A binder for this site on the DUF2225 domain-containing protein from Bacilli faces a mixed chemical problem. Cysteine, methionine, phenylalanine and leucine side chains offer nonpolar surface to cover, but they lie among glutamates and lysines, whose charges need water or a polar partner.

The target sequence is: MIYELQPLYDKEVCCLFCEMPFQTKRMRSRFVRVNKIHSDFYTEYKDASLNPVFYEVDVCPHCGFASTEMFNKYFPPGTKAIILEQFQKWKTQDFGRERSVEDAIRTMKLGVLSAMLKKEKNIVIAGLCLRLAWMFRLLKDTEQERRFLEKALLQYEASYQQSDYLKTQMTDMRVLYLIGELSRRLEDEDNAIRYFSRVIQHENKSVERKLVEMAREQWHLIRDKEKVAAVN

The starting binder is a nanobody (VHH): QLQLVESGGGLVQPGGSLRLSCEASGFTSGRFLNAWYRQAPGKQRELVAFITSDGLPVYADSVKGRFTISRDNAKNTVYLQMNSLRPEDTAIYYCAKRNVDSPPLIFQYWGKGTPVTVSS

Backbone model:
Amino acid sequence: MIYELQPLYDKEVCCLFCEMPFQTKRMRSRFVRVNKIHSDFYTEYKDASLNPVFYEVDVCPHCGFASTEMFNKYFPPGTKAIILEQFQKWKTQDFGRERSVEDAIRTMKLGVLSAMLKKEKNIVIAGLCLRLAWMFRLLKDTEQERRFLEKALLQYEASYQQSDYLKTQMTDMRVLYLIGELSRRLEDEDNAIRYFSRVIQHENKSVERKLVEMAREQWHLIRDKEKVAAVN
Amino acid sequence: QLQLVESGGGLVQPGGSLRLSCEASGFTSGRFLNAWYRQAPGKQRELVAFITSDGLPVYADSVKGRFTISRDNAKNTVYLQMNSLRPEDTAIYYCAKRNVDSPPLIFQYWGKGTPVTVSS
Repeated sequence: MIYELQPLYDKEVCCLFCEMPFQTKRMRSRFVRVNKIHSDFYTEYKDASLNPVFYEVDVCPHCGFASTEMFNKYFPPGTKAIILEQFQKWKTQDFGRERSVEDAIRTMKLGVLSAMLKKEKNIVIAGLCLRLAWMFRLLKDTEQERRFLEKALLQYEASYQQSDYLKTQMTDMRVLYLIGELSRRLEDEDNAIRYFSRVIQHENKSVERKLVEMAREQWHLIRDKEKVAAVN
Repeated sequence: QLQLVESGGGLVQPGGSLRLSCEASGFTSGRFLNAWYRQAPGKQRELVAFITSDGLPVYADSVKGRFTISRDNAKNTVYLQMNSLRPEDTAIYYCAKRNVDSPPLIFQYWGKGTPVTVSS
């Protein structure tokens, strides 16, 4: 048998909620080829059919609970009963196969519902909402994209206010930058300038120089737009 | 010696009920997922129901509302109450147990099975 390397492979995972093991697809990194990374970290891939973001949410086929690597393994008291009640009508569905963008959206919506019922941190919910906005951008659905950018912004702001991104892979500067950039995309330029300025002046600016460069670039776009408006 | 022994199978008419028991022996500690599987002649083994280490029951679509899984930790026994039985429920029923904290991600322990026949 000749070894043939496929882009997608089966990974065994354990459902955080019901403990049942199941298989789900992951994408091998050698097949992920980036074309462009946008200012909100939305990534265009050279081959649109090879998008690893589609597979970030694990959905248990048995109970419907959906999770990402950002989820805490611990369930706060009372949340398991609420989750069980919410998913009691779940019919077996297998999201562990190749996913369309529509499948990815369904898994991400289940992830948001699961995160809310489990009382996951705002930073976790924010990331899912941002990914939903990216999926609707792929579909060219500007109304739904805007809705989920608004939800993501609210969650990133709540995360910053509560400092619940601490002890995650998210840095203070990255949260501030995303609040600024999502505000800019939602046409709240005053809020965007406020948060980009905080990134640019941050105490760790020499450590995360790329974020400072990105914040300056977006800040200048707003300022140049204001100069044009003032002349007219 | 770690053993799972099923009992309570038999012949029953459509619409009838049976209660299966799975008695575990030789298990001392650990957190276990407990499941019932079934295998009809000529078919692959399929999941019927399971109960999590902290007592949450989950059911296959085909048995929801008809079957109830429960356990009695004092007796080291897991039960499957099967109501409103149908001919398609005819199978050998196996209990299985998985230590949720240990690899591999499989059911490590299986009983020998108890036959259930639903026929008029």

Residues are numbered sequentially along each chain, not by an antibody scheme. Every effect reported here rests on a model's assessment of a predicted interface, so structures and outcomes alike are computed rather than measured. Each variant is compared with the baseline, the best design up to that point.

## Variant 1: Thr28→Ile

Thr28→Ile, in CDR1, leaves predicted binding about the same and is not kept. Neither the polar threonine nor the nonpolar isoleucine makes steady contact with the target. The salt bridge from binder Arg31 to target Glu19 disappears without evident cost.

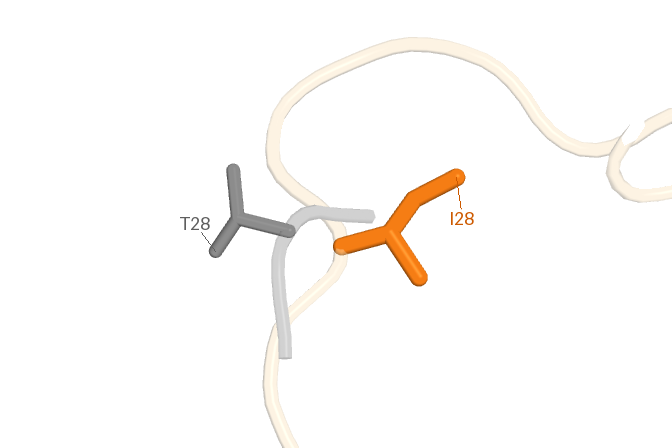
Thr28→Ile, with no target residue near enough to draw; close-ups show the old side chain in gray, the new one in orange and target residues in blue. Dashes in these pictures mark polar contacts in a single prediction; the text follows the consensus of the predictions, so the two can differ.

## Variant 2: Arg31→Gly

With Arg31→Gly, also in CDR1, the nanobody is predicted to bind far worse. Arginine pairs with target Glu19, whereas the glycine variant cannot be placed reliably on the target. Since variant 1 loses that salt bridge harmlessly, a likelier cause is that glycine makes the loop too flexible.

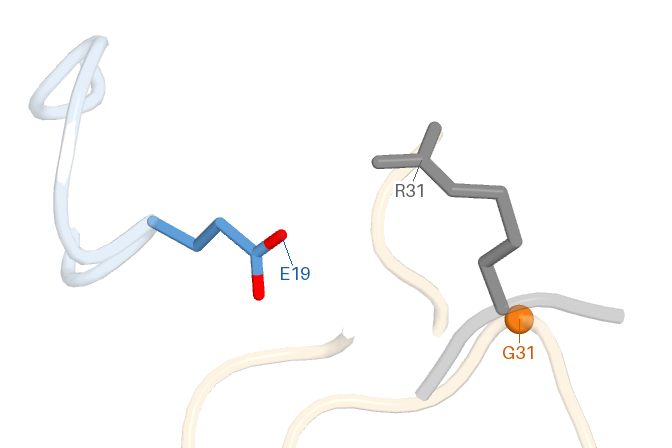
Arg31→Gly laid onto the baseline pose, beside target Glu19.

## Variant 3: Pro57→Ile

Pro57→Ile, in CDR2, is computed to be unfavorable. Proline only grazes target Leu84, and isoleucine finds no lasting partner. Further along the chain, binder Asp61 loses its hydrogen bond and packing with target Thr92, suggesting that the rigid proline helps position the segment that follows it.

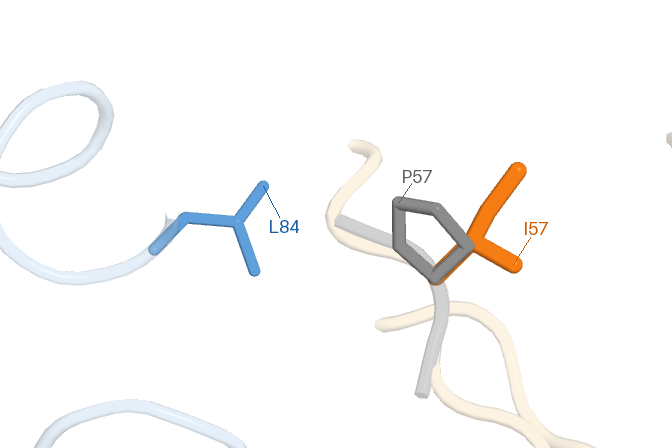
Pro57→Ile, shown with target Leu84.

## Variant 4: Ser53→Lys

The CDR2 mutation Ser53→Lys underperforms badly in silico. Serine hydrogen-bonds to target Glu19 through both backbone and side chain, while the lysine variant has no dependable binding mode. A positive charge near a glutamate looks attractive, but the long side chain probably cannot fit where the small hydroxyl does.

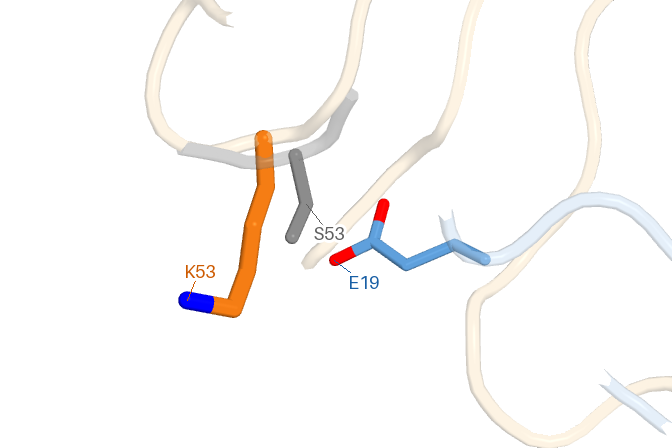
Ser53→Lys superimposed on the baseline pose, with target Glu19.

## Variant 5: Leu33→Val

Leu33→Val, in CDR1, gives a design predicted to bind worse. Leucine rests against target Glu19 and Met20, which the shorter valine scarcely reaches, and binder Thr52 also loses its packing against Glu19. In this baseline, leucine's extra reach appears to help hold the patch together.

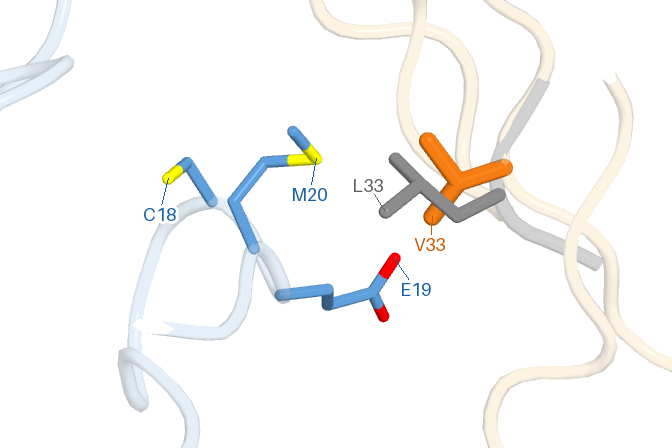
Leu33→Val beside target Cys18, Glu19 and Met20.

## Variant 6: Phe50→Met

Phe50→Met, in CDR2, is computed to be strongly unfavorable. The aromatic ring lies against target Cys18, Met20 and His62; methionine keeps Cys18 and Met20 but gives up His62. Nonpolar character alone seems insufficient, perhaps because a flexible chain cannot cover the same surface as a broad, flat ring.

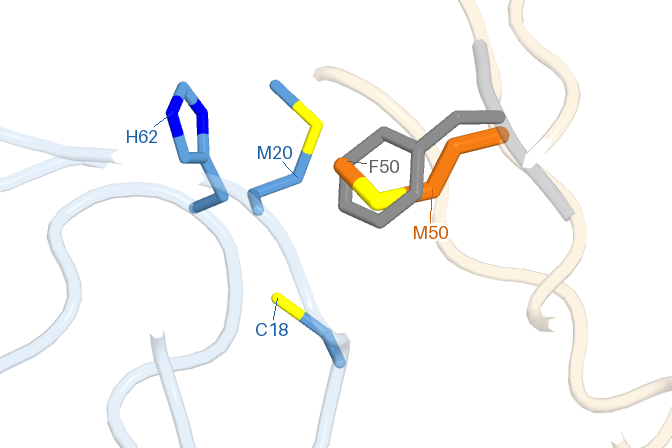
Phe50→Met among target Cys18, Met20 and His62.

## Variant 7: Arg31→Lys

Arg31→Lys makes little computed difference, so the starting design remains the baseline. Lysine preserves the positive charge in CDR1, but neither the salt bridge to target Glu19 nor any other steady contact. This supports the inference that glycine's penalty comes from something other than the missing ion pair.

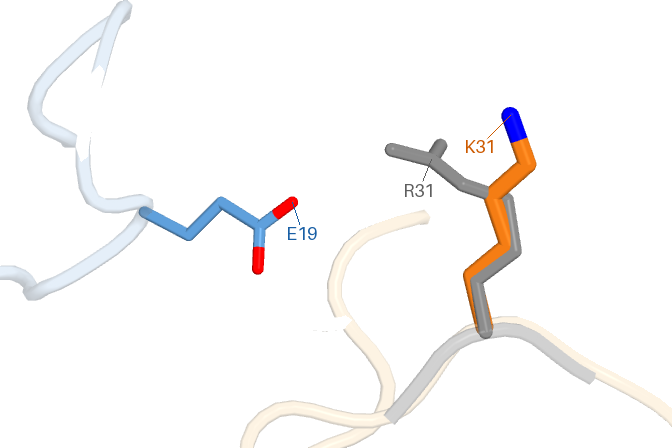
Arg31→Lys, shown with target Glu19.

## Variant 8: Thr52→Ser

With Thr52→Ser in CDR2, the design is predicted to bind better and becomes the baseline. Serine lies against target Cys18 and Glu19, as threonine does. The gains appear elsewhere: binder Val58 now meets target Cys63, and binder Leu105 meets target Pro21. Removing a methyl group while retaining the hydroxyl may let the surfaces settle closer together.

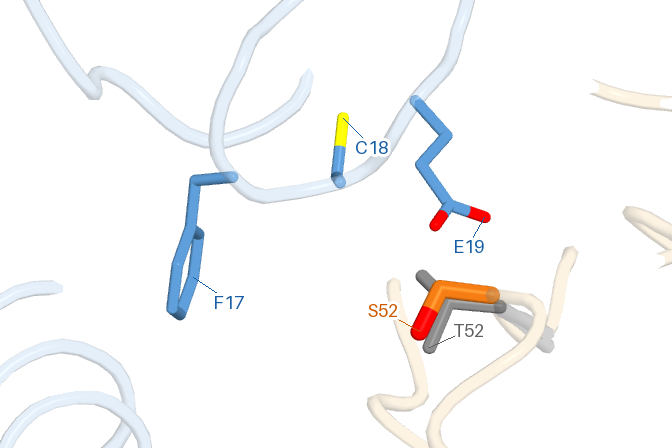
Thr52→Ser beside target Phe17, Cys18 and Glu19.

## Variant 9: Phe50→Gln

Phe50→Gln underperforms the new baseline by a wide margin in silico. Glutamine hydrogen-bonds to the backbone of target Cys18 and still touches Met20, but the ring's packing against Cys18 and His62 is gone. Binder Leu105 also leaves target Pro21. A new hydrogen bond apparently cannot repay the loss of aromatic surface.

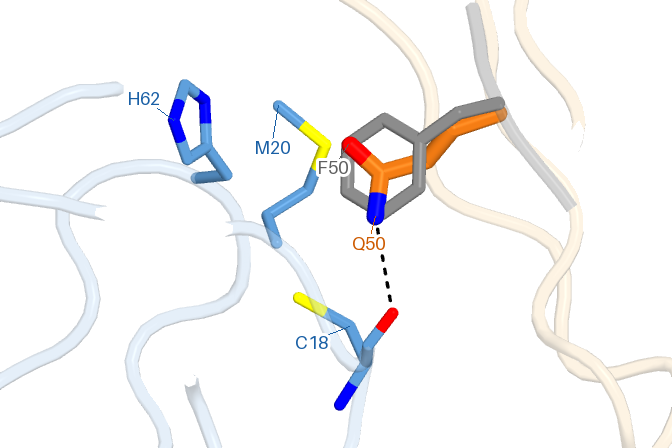
Phe50→Gln with target Cys18, Met20 and His62.

## Variant 10: Val58→Phe

Val58→Phe, in CDR2, is computed to be favorable and is carried forward with Ser52. Valine contacts target His62 and Cys63; phenylalanine trades His62 for Phe17, Cys18 and Leu84 while keeping Cys63. Covering this nonpolar patch plausibly outweighs the packing lost between binder Ser52 and target Glu19, and between binder Leu105 and target Pro21.

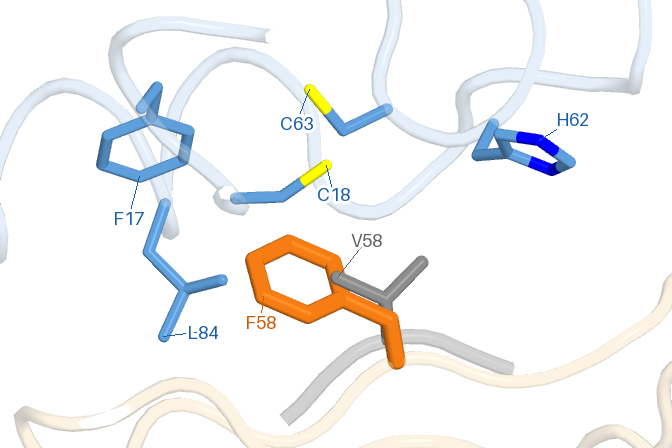
Val58→Phe among target Phe17, Cys18, His62, Cys63 and Leu84.

## Variant 11: Phe32→Tyr

Phe32→Tyr, in CDR1, is essentially neutral in silico and is not adopted. Neither ring engages the target steadily, so the added hydroxyl seems to have nothing to offer the interface.

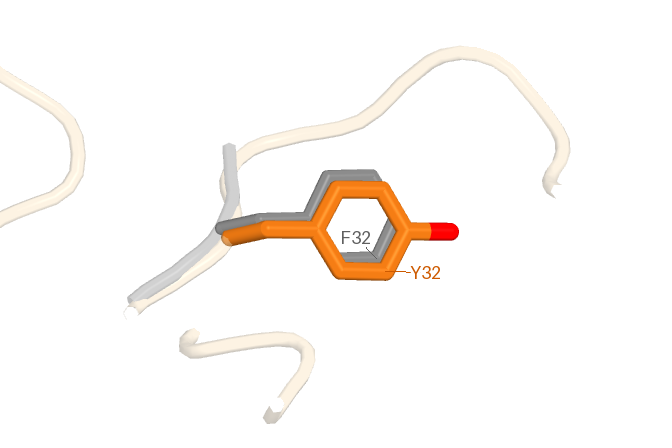
Phe32→Tyr, with no target residue close enough to show.

## Variant 12: Leu33→Val

Leu33→Val, now on the Thr52→Ser/Val58→Phe baseline, leaves predicted binding roughly unchanged, and leucine stays. Here leucine contacts target Met20, whereas valine contacts Glu19, and binder Leu47 loses touch with target His62. The same mutation is unfavorable in variant 5, so its cost depends on context. The altered CDR2 may make leucine's reach less important.

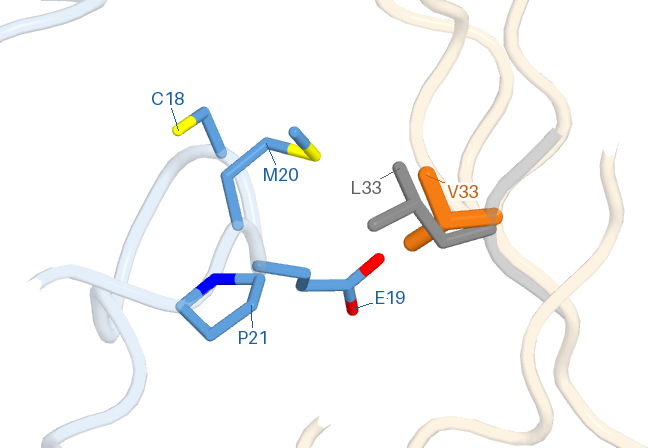
Leu33→Val with target Cys18, Glu19, Met20 and Pro21.

## Variant 13: Ser52→Met

The Ser52→Met variant is predicted to bind far worse. In this baseline serine only brushes target Cys18 and Glu19, while methionine presses against both and against Phe17. More contact need not mean a better fit: the order of serine, then threonine, then methionine suggests that bulk here hinders the seating of CDR2.

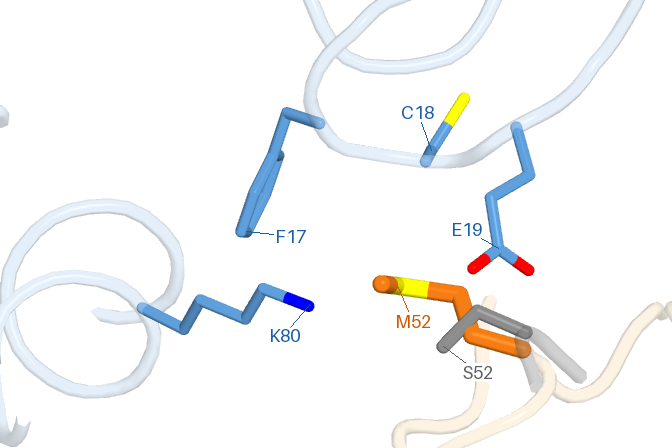
Ser52→Met near target Phe17, Cys18, Glu19 and Lys80.

## Variant 14: Arg98→Pro

Arg98→Pro, in CDR3, is computed to be unfavorable. Arginine lightly touches target Cys14, Glu19 and Pro21, and proline makes no steady contact. Binder Leu33 regains target Glu19, but binder Leu105 and Phe107 lose target Val13 and Met20, respectively. Proline restricts the backbone and lacks an amide hydrogen, so it may reshape the loop.

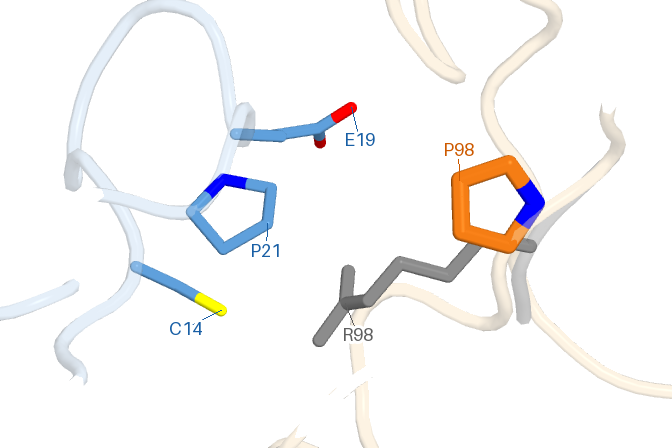
Arg98→Pro, shown with target Cys14, Glu19 and Pro21.

## Variant 15: Arg98→Ile

Arg98→Ile is on a par with the baseline in silico and is not retained. Isoleucine replaces arginine's glancing contacts with packing against target Pro21. Binder Leu33 again gains target Glu19 and binder Leu105 loses target Val13, but binder Phe107 stays on target Met20. The charge thus seems dispensable, which points to backbone effects as proline's problem.

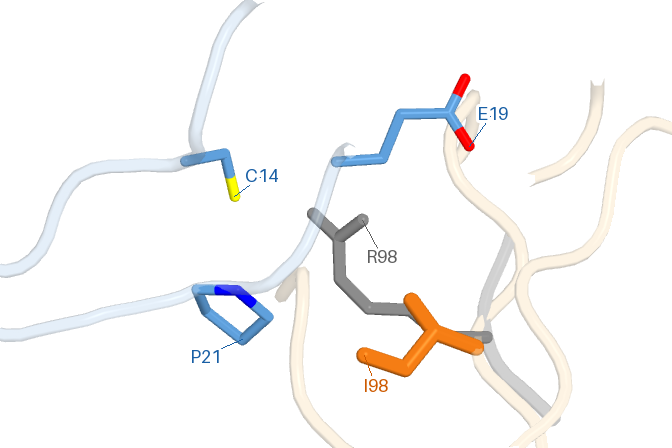
Arg98→Ile beside target Cys14, Glu19 and Pro21.

## Variant 16: Pro104→Ser

Pro104→Ser, in CDR3, outperforms the baseline in silico and is kept. Neither residue holds a steady contact with the target, so direct interactions do not explain the gain. Neighboring Leu105 recovers its packing against target Pro21, perhaps because the loop is less constrained, while binder Arg31 loses its salt bridge to target Glu19.

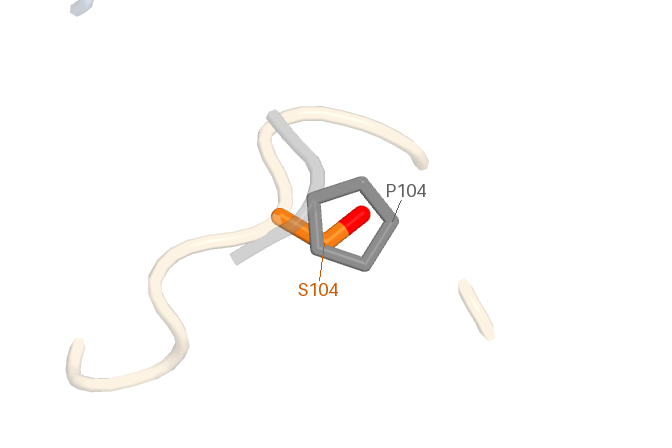
Pro104→Ser, with no target residue within drawing range.

## What the predictions favor

The best design overall carries Thr52→Ser/Val58→Phe/Pro104→Ser. It is predicted to bind far better than the starting nanobody, and its interface is modelled with confidence.

Its sequence is: QLQLVESGGGLVQPGGSLRLSCEASGFTSGRFLNAWYRQAPGKQRELVAFISSDGLPFYADSVKGRFTISRDNAKNTVYLQMNSLRPEDTAIYYCAKRNVDSPSLIFQYWGKGTPVTVSS

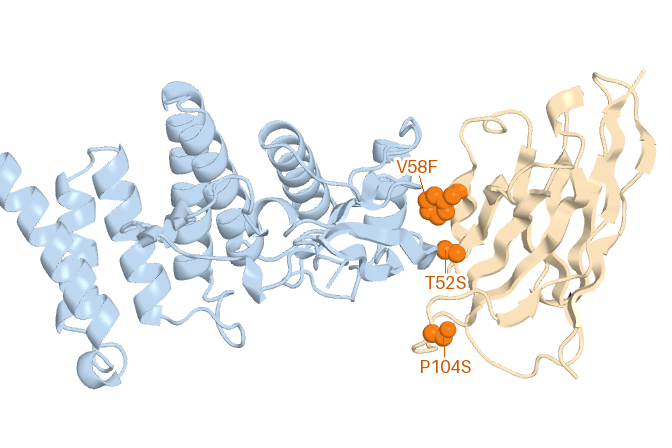
The final complex, with the target in pale blue, the binder in pale orange and the side chains that differ from the start as orange spheres.

The predictions favor an aromatic core, with binder Phe50 against target Cys18, Met20 and His62, and binder Phe58 against target Phe17, Cys18, Cys63 and Leu84. The binder's Leu33, Leu47 and Phe107 add nonpolar packing around target Met20. Beside target Glu19, small polar side chains are preferred: serine at binder position 52, and a hydrogen-bonding serine at 53.

Other modelled contacts are untested by mutation. Binder Asp54 pairs with target Lys80, framework residues Asp61 and Lys64 hydrogen-bond to target Thr92 and the Trp90 backbone, respectively, and binder Leu105 covers target Glu12, Val13 and Pro21.

In the binder's loops, the predictions favor proline at 57 but serine at 104, and they do not require the Arg31 salt bridge. They argue against glycine at 31, proline at 98, long side chains at 52 or 53, and trading the ring at 50 for a flexible chain.